A minibinder on nucleoside 2-deoxyribosyltransferase: reading the interface step by step

The surface that the binder covers is a mostly nonpolar patch on one face of the target, built from helices and the loops beside them, with a few polar and charged groups around it. The target is nucleoside 2-deoxyribosyltransferase from Candidatus Bathyarchaeota, and the chain shown may be one domain of it. The binder is a 71-residue minibinder. Every structure and every binding outcome below is a computed prediction; nothing here has been measured.

Target sequence: MVKVYIAGPLFTEGERWLLERVDEACRNLGLETYLPHRDTSPEMGVHKIYESHLKALKECEVLVAVLDGADVDSGTAFELGYFKALGKPVIGLRTDLRALHLPRHGETPEVNLMVRFSLDKYVKSLAELAEALK

Starting binder sequence: SNYYLFSKSNLMAIKDFYFGIKEVLIEQGKYDPKKYTRKVIIKMVFNLLGEERFNVTDEDIDMIEYLVFDN

Co-folded model of the target and the binder:
């Protein structure tokens, strides 16, 4: 059974809400998930939380990274690097309509080039994500 | 010119990927700091992303190491 690691920022209610929608999309397809704010708690302490994340990164076969925001969250970028080093597939989801970088030569990059080139699939909505997970 | 690699955003992404790769090496029992220097792991970041896409030189690697770790 394929298990999905759900990566993304968790600082705001909106960020947590979006990750929960990603979790729902995966579970509706019959996939198991690791969702950091569901599957850990502050009472564990930072070291046990980190160990939980690493165990899940090793166990999960697919990573879905939410890339919304001005820059990709550092925790999410670490997890992307980890998954790429293991040769496991990564899917990036960006629902954010804002440009991330100032335009040059008439184009505005949506996502940092380092992050963009790490992705096996890049999608812009939950509907597209559900299709990419099939 | 590879000046785009030296933006704060790109350097932060390189740093984060660096530590993700390093963690995998540690977990696999492969990490040896004499073999996997900072520069070696930085090169691994670009190899995983498609080295040809970035045209990274040894001078670029030296600058990235400085900006990420020693600035």
């Amino acid at each position: 059974m394929v298990k999905v690691y759900i990566a993304g920022p968790l600082f705001t209610e909106g960020e947590r809400w979006l990750l929960e929608r990603v979790d729902e999309a995966c579970r509706n397809l019959g996939l198991e998930t690791y969702l950091p704010h569901r599957d850990t708690s502050p009472e564990m302490g930072v070291h046990k939380i980190y160990e939980s994340h690493l165990k899940a990164l090793k166990e999960c076969e697919v990573l879905v990274a939410v890339l919304d925001g001005a820059d990709v969250d550092s925790g999410t970028a670490f997890e992307l690097g980890y998954f790429k080093a293991l040769g496991k597939p990564v899917i990036g989801l960006r629902t954010d309509l804002r440009a991330l970088h100032l335009p040059r030569h008439g184009e505005t990059p949506e996502v940092n080039l380092m992050v963009r080139f790490s992705l096996d699939k890049y999608v812009k909505s939950l509907a597209e994500l559900a299709e990419a997970l099939k | 010119s590879n000046y785009y690699l030296f933006s704060k955003s790109n350097l932060m992404a390189i740093k984060d990927f660096y530590f993700g790769i390093k963690e995998v090496l540690i977990e696999q029992g492969k990490y040896d700091p004499k073999k996997y220097t900072r520069k070696v792991i930085i090169k691994m970041v670009f190899n995983l992303l498609g080295e040809e896409r970035f045209n990274v030189t040894d001078e670029d690697i030296d600058m990235i190491e400085y900006l990420v770790f020693d600035n």

On the target, the nonpolar part includes A77, F78, L80, A85, L86, L113, M114, V115 and F117. Polar or charged groups come from K58, D71, S74, Y82, N112 and S118. The binder's helix 1 supplies most of the contacts, from S9 to E27. Its helix 2 adds F46, L48 and L49, and its loops add Y4, R53 and F54. Each step below is compared with the reference, meaning the best design so far, which at first is the starting binder.

Step 1. For binding to the target, G20->Q/V24->T/Q28->F is predicted to be strongly detrimental, so the reference stays. All three positions are on helix 1. In the reference, V24 lies against the target's Y82, A85 and L86, while G20 and Q28 only graze it. The model cannot place the mutant reliably, so its new contacts are unknown. Threonine's hydroxyl may suit the nonpolar A85 and L86 less well than valine does, but the three mutations are not separated.

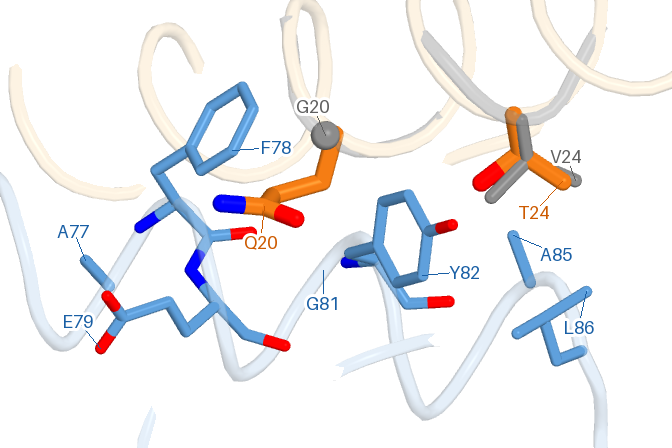
G20->Q and V24->T laid onto the earlier design's pose, with the old side chains in gray, the new ones in orange and target residues including F78, Y82, A85 and L86 in blue. Throughout, dashed lines are the polar contacts of just the one model drawn; the text goes by what most predictions agree on, which may be fewer bonds.

Step 2. I14->E/V45->L/F46->Y in the binder, when compared with the reference, produces much looser predicted binding, and the reference is kept. I14 on helix 1 and F46 on helix 2 both rest against the target's M114, and V45 sits at the edge of contact with it. No dependable placement emerges for the mutant. A likely contributor is I14->E, which would turn a negative charge toward a nonpolar methionine.

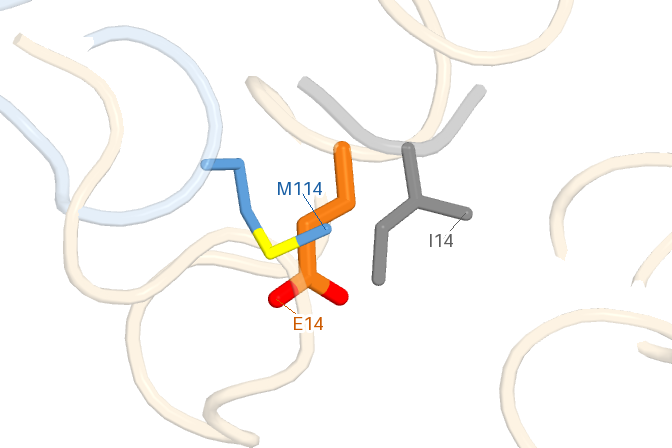
I14->E laid onto the earlier design's pose, beside M114 of the target.

Step 3. Following Y4->V/I14->P/E23->W, this binder is expected to bind the target far less tightly; the reference does not change. Before the change, Y4 in the N-terminal loop covers the target's L113, I14 touches M114, and E23 hydrogen-bonds to Y50 while lying against L54, F78 and Y82. The mutant's pose is too uncertain to read. Proline is poorly tolerated inside a helix, so I14->P may well disturb helix 1 itself.

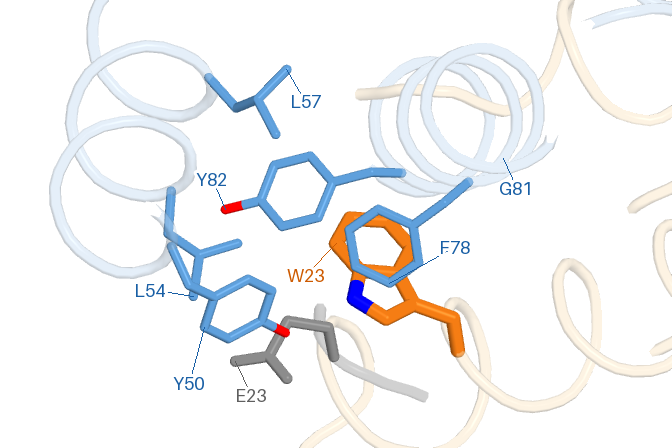
E23->W laid onto the earlier design's pose, near Y50, L54, F78 and Y82 of the target.

Step 4. Probably, N10->D/D16->V/F54->Y leaves the binder binding the target far less tightly, by the model's estimate, and the reference stands. N10 on helix 1 contacts the target's M114, D16 hydrogen-bonds to S74 and touches A77, and F54 in the C-terminal loop covers M114 and F117. Again the mutant has no trustworthy pose. N10->D would set a charge against nonpolar M114, which may be part of the cost.

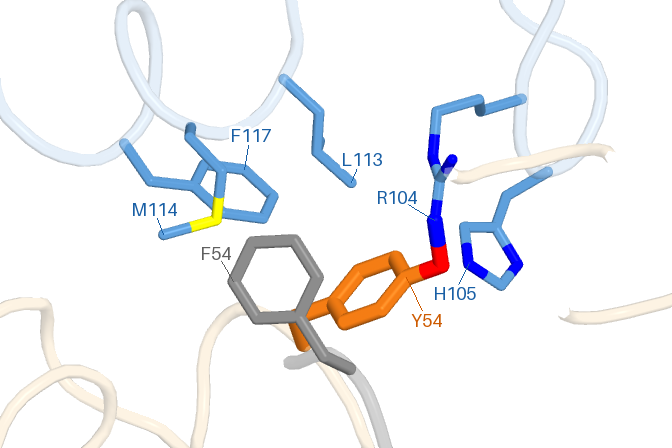
F54->Y near M114 and F117 of the target.

Step 5. For binding to the target, F19->W is predicted to be neutral, and the reference is retained. F19, on helix 1, lies against the target's F78, and the tryptophan does the same. Both side chains are large, nonpolar and aromatic, which probably explains why the exchange costs nothing and gains nothing.

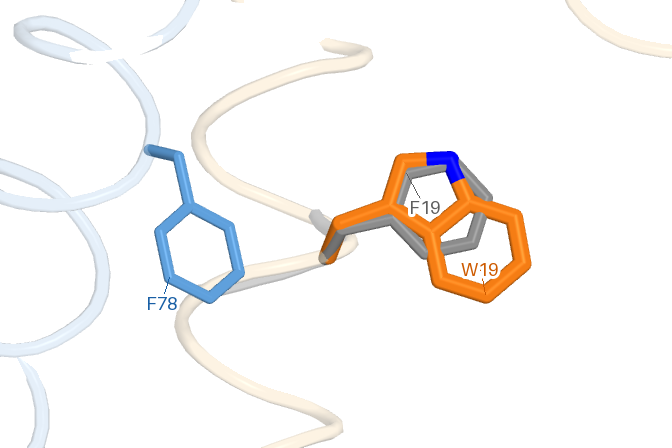
F19->W beside F78 of the target.

Step 6. D16->G in the binder, when compared with the reference, produces tighter predicted binding, and this design becomes the new reference. The aspartate's hydrogen bond to the target's S74 disappears, and the glycine merely skims A77 and F78. Elsewhere, F17 loses V115, I21 loses A85, and R53 loses its hydrogen bond to the backbone of F117. The contacts therefore shrink and do not explain the gain. Removing a charge from beside nonpolar A77 may help, but that is only an inference.

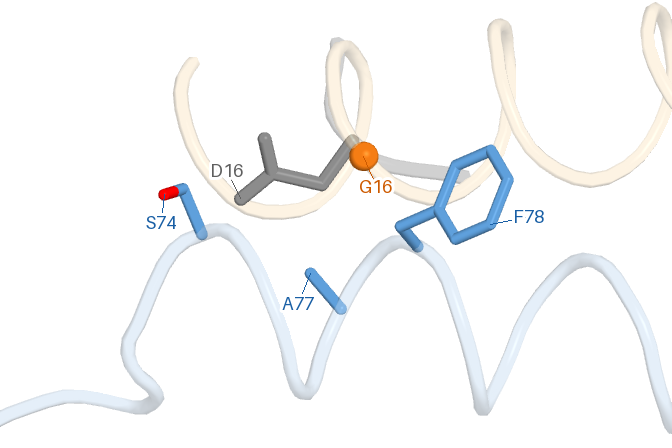
D16->G near S74, A77 and F78 of the target.

Step 7. Following S9->A/F17->Y/F19->V, this binder is predicted to bind the target far less tightly, so the reference remains. A9 keeps contact with the target's D71 but loses the serine's hydrogen bonds to D71 and N112. Y17 still covers L80, G81 and M114, and its side chain hydrogen-bonds to the backbone of M114, while contact with S118 goes. V19 still meets F78. New contacts also form, from M12 to S74 and from E27 to K58. The lost hydrogen bonds at position 9 are one plausible cost among three changes.

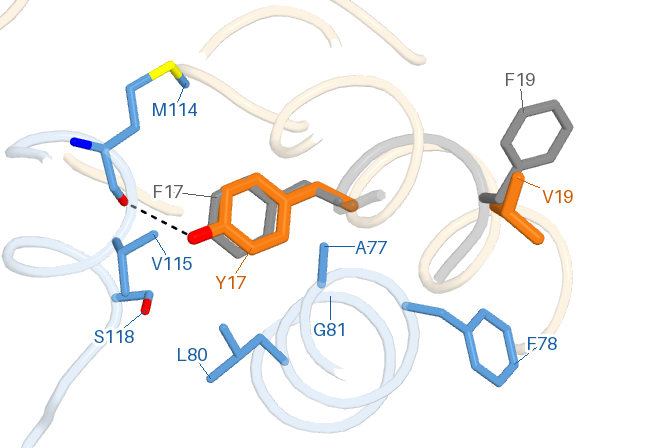
F17->Y and F19->V near A77, F78, L80, G81 and M114 of the target.

Step 8. Probably, S1->Q leaves the binder binding the target just as tightly, according to the prediction, and the reference is unchanged. Position 1 is at the start of the N-terminal loop, and neither serine nor glutamine has a lasting contact with the target. A swap between two uncharged polar residues away from the interface would be expected to matter little.

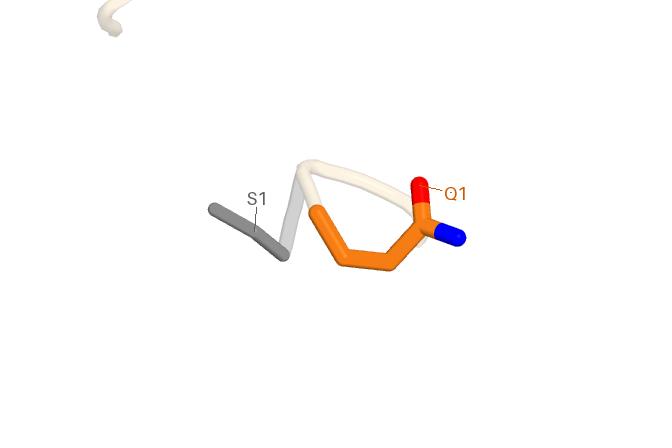
S1->Q, with no target residue close enough to be drawn.

Step 9. For binding to the target, S9->K/G16->L/I21->T is predicted to be strongly detrimental, and the reference holds. K9 hydrogen-bonds through its side chain to the backbone of the target's A70 and through its own backbone to N112. L16 fills in against S74, A77 and F78, and T21 touches A85. Y4 and F17 also gain contacts, with L113 and A77. Counting contacts would thus mislead here. Leucine's bulk, where glycine had passed close to the target, is a possible problem.

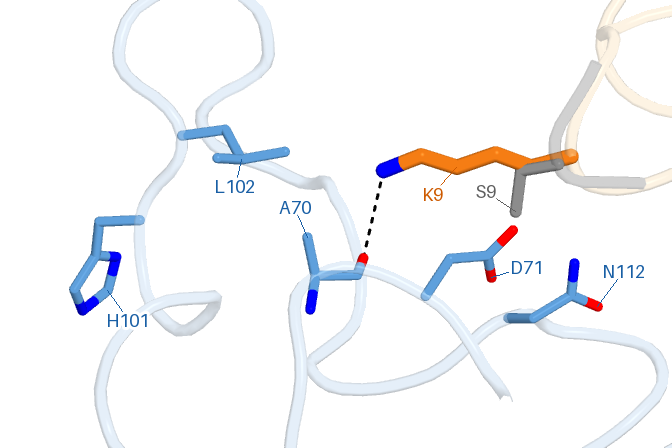
S9->K near A70, D71 and N112 of the target.

Step 10. M12->E/F19->I/F54->L in the binder, when compared with the reference, produces much looser predicted binding, and the reference is not replaced. E12 stays at the margin of S74 and A77 on the target, as M12 did, and I19 still covers F78. L54 keeps F117 but loses M114, while Y4 gains L113. Leucine is smaller than phenylalanine, which fits the lost contact, though the share of each mutation is unknown.

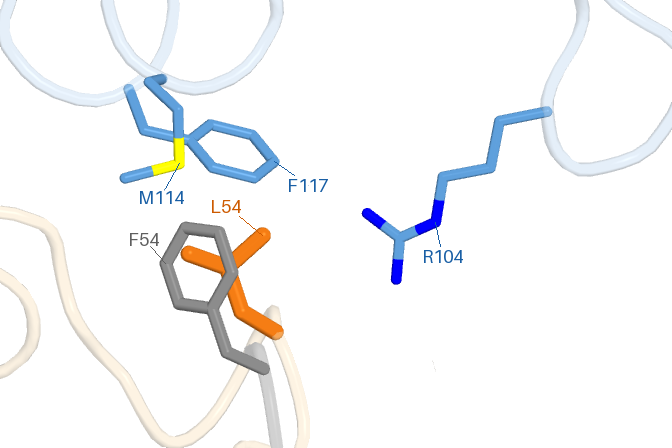
F54->L near M114 and F117 of the target.

Step 11. Following A13->M, this binder is expected to bind the target as tightly as the reference, which is carried on unchanged. On helix 1, A13 only skirts the target's A77, N112, M114 and V115. The longer methionine makes firmer contact with V72, A77 and V115. The match of nonpolar surfaces looks sensible, yet on its own it brings no predicted gain.

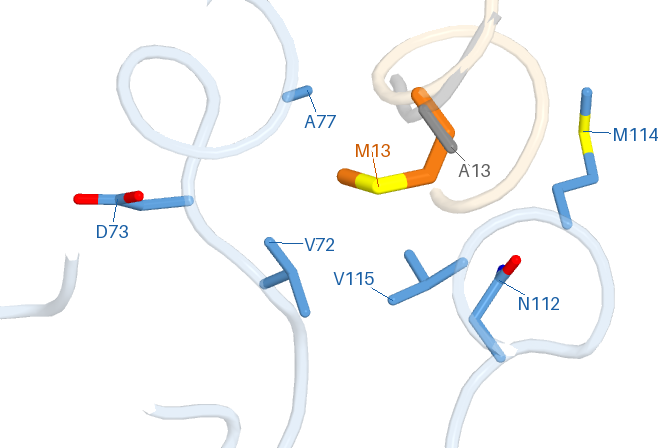
A13->M near V72, A77, N112, M114 and V115 of the target.

Step 12. Probably, N10->A/A13->M/I21->K leaves the binder binding the target more tightly, as modelled, and this design becomes the reference. The whole binder shifts on the target. A10 gives up a hydrogen bond to N112 but still touches M114, M13 now reaches A77, L80, M114, V115 and S118, and K21 stays at the fringe of A85. Y4 gains L113 and a backbone hydrogen bond to N112, and L5 gains M114. S9 loses N112, and F17 loses L80 and M114. Because A13->M alone was neutral, the gain may come from the other two mutations or from the combination.

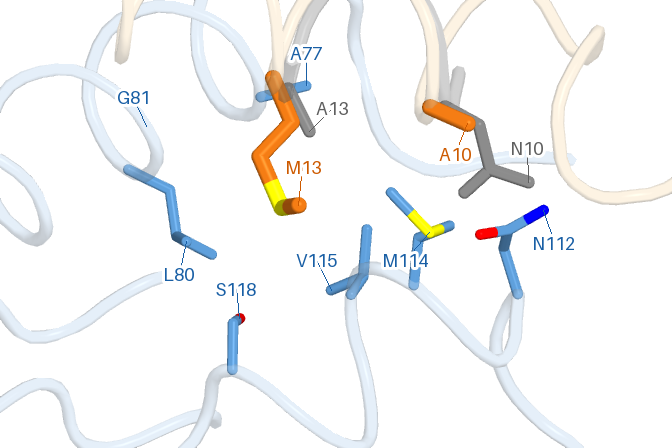
N10->A and A13->M, with the old binder laid onto the new pose, near A77, L80, N112, M114 and V115 of the target.

Step 13. For binding to the target, M12->H/K15->M/G16->I is predicted to be strongly detrimental, so the reference stays in place. The pose moves again. H12 trades contact with the target's S74 and F78 for a hydrogen bond to S74, and M15 loses the hold that K15 had on F78. I16 meets S74, A77 and F78, but the backbone hydrogen bond between G16 and Y82 is gone. Y4, L5 and S7 also lose contacts, while S9, M13 and F17 each gain one. Isoleucine's bulk at position 16 may keep the helix from sitting as close.

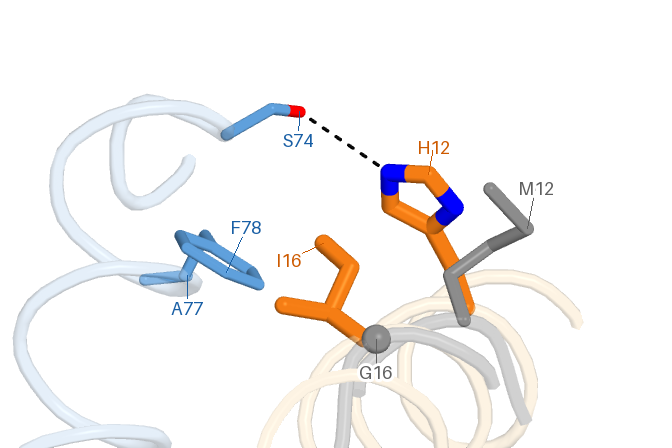
M12->H and G16->I, with the old binder laid onto the new pose, near S74, A77 and F78 of the target.

Step 14. Y4->G/S9->T/E23->Q in the binder, when compared with the reference, produces equivalent predicted binding, and the reference is kept. G4 loses L113 and the backbone hydrogen bond to N112, though neighboring Y3 now covers the target's L113. T9 exchanges its bonds to D71 for a side-chain hydrogen bond to the backbone of V72. Q23 carries no charge, so the salt bridge between E23 and K58 is lost. Y3 may partly make up for the missing tyrosine.

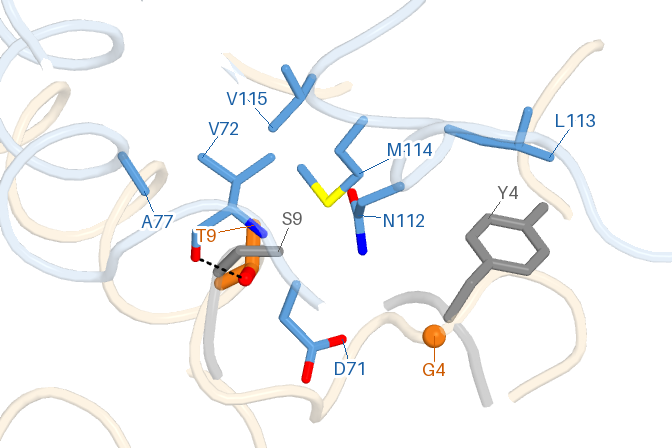
Y4->G and S9->T near D71, V72, N112 and L113 of the target.

Step 15. Following A10->D/G16->E/G20->K, this binder is predicted to bind the target far less tightly, and the reference is left as it was. A10 had touched the target's M114, G16 had shared a backbone hydrogen bond with Y82, and G20 had sat at the edge of Y82, A85 and L86. The mutant cannot be placed with confidence. All three mutations bring charge to helix 1, and a charge facing nonpolar M114 is a poor match.

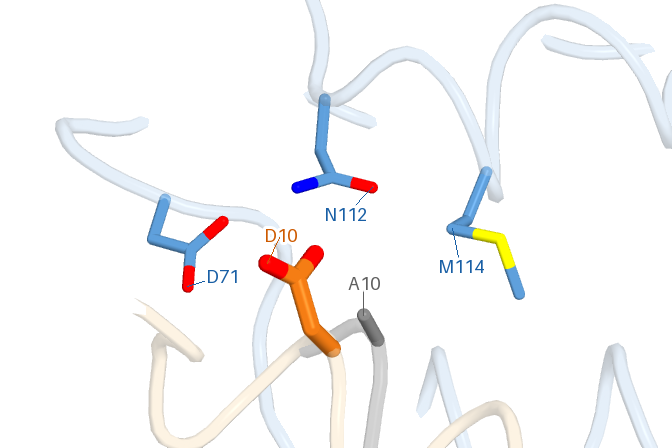
A10->D laid onto the earlier design's pose, near D71, N112 and M114 of the target.

Step 16. Probably, K8->R/F17->Y/K21->P leaves the binder binding the target far less tightly, in the model's view, and the reference is not displaced. R8 gains a hydrogen bond to the target's S74. Y17 keeps G81, K84 and A85 and adds a hydrogen bond to S118, and P21 touches A85. Only the contact of F19 with Y82 is lost. The contacts do not account for so large a drop; proline's poor fit within a helix may.

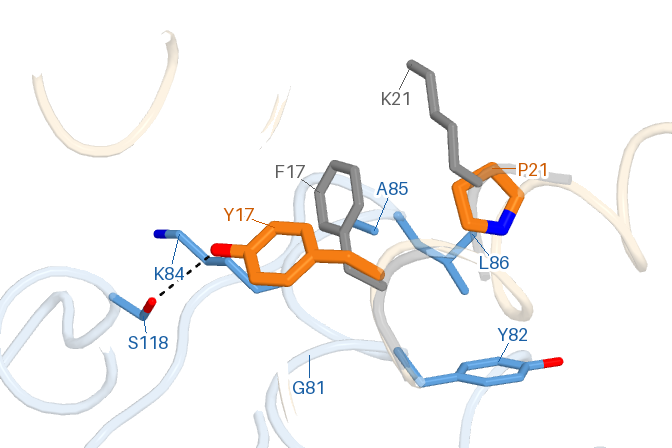
F17->Y and K21->P near G81, K84, A85 and S118 of the target.

Step 17. For binding to the target, S9->G/M13->A/V45->L is predicted to be neutral, and the reference carries on. G9 keeps the backbone hydrogen bond to the target's D71 but has no side chain to make the second one. A13 retains only A77 of the five residues that M13 reached, and L45 grazes M114 as V45 did. L49 loses M114, while S7 gains a hydrogen bond to D71. That new bond may offset part of the loss.

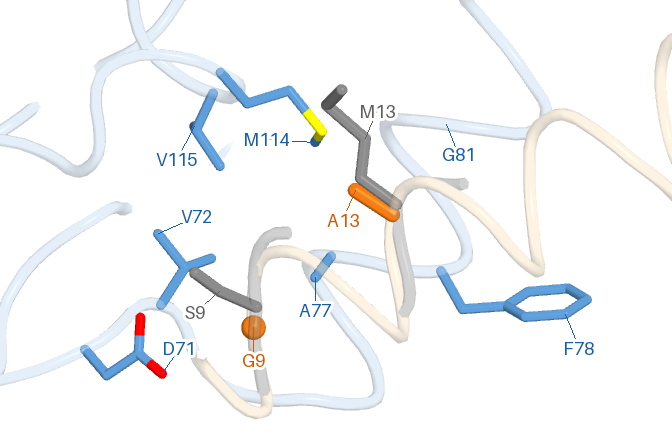
S9->G and M13->A near D71, V72, A77, M114 and V115 of the target.

Step 18. Y3->K/K8->Y/A10->Q in the binder, when compared with the reference, produces equivalent predicted binding, so the reference stays. K3 is as free of the target as Y3 was, and Y8 now rests against S74. Q10 keeps M114 and adds a hydrogen bond to N112. S7 and S9 gain hydrogen bonds to D71 and to the backbone of V72, while Y4 and L5 lose their contacts with N112, L113 and M114. Gains and losses seem to balance.

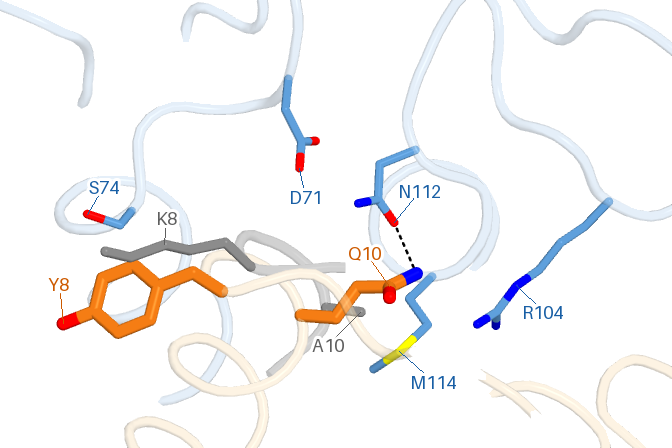
K8->Y and A10->Q near D71, S74, N112 and M114 of the target.

The best design overall is the one from step 12. It differs from the starting binder by N10->A, A13->M, D16->G and I21->K, and it is predicted to bind far more tightly than that start.

Final binder sequence: SNYYLFSKSALMMIKGFYFGKKEVLIEQGKYDPKKYTRKVIIKMVFNLLGEERFNVTDEDIDMIEYLVFDN

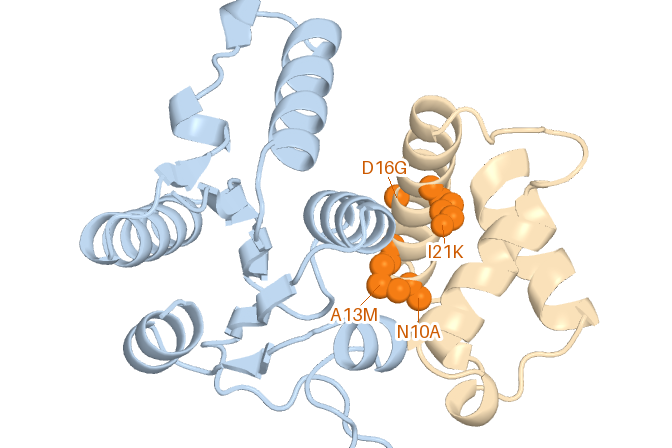
The whole final complex, with the target in pale blue, the binder in pale orange and the side chains that differ from the start as orange spheres.

What does this target want from a binder? The predictions favor a helix 1 that lies close and presents mainly nonpolar side chains. Position 16 gives the clearest lesson: glycine in place of aspartate helps on its own, and every design with valine, leucine, isoleucine or glutamate there fares far worse, though always alongside other mutations.

Around the target's M114, the predictions favor nonpolar side chains at I14, F46 and F54. At position 10, alanine and uncharged polar residues appear acceptable, while both designs with aspartate do badly. At position 13, alanine and methionine seem interchangeable. Position 17 is best left as phenylalanine, since both designs with tyrosine fall far behind despite keeping most contacts. At position 19, facing the target's F78, a large aromatic is the safe choice: tryptophan matches phenylalanine, while valine and isoleucine appear only in poor combinations.

The polar rim is more forgiving. Position 9 accepts threonine or glycine in neutral combinations, and the salt bridge from E23 to the target's K58 seems dispensable. Positions 1 and 3 lie off the interface and tolerate change. What to avoid is proline within helix 1, bulk at position 16 and negative charge facing M114. Most of these warnings come from mutations tested together, so they remain likely rather than settled.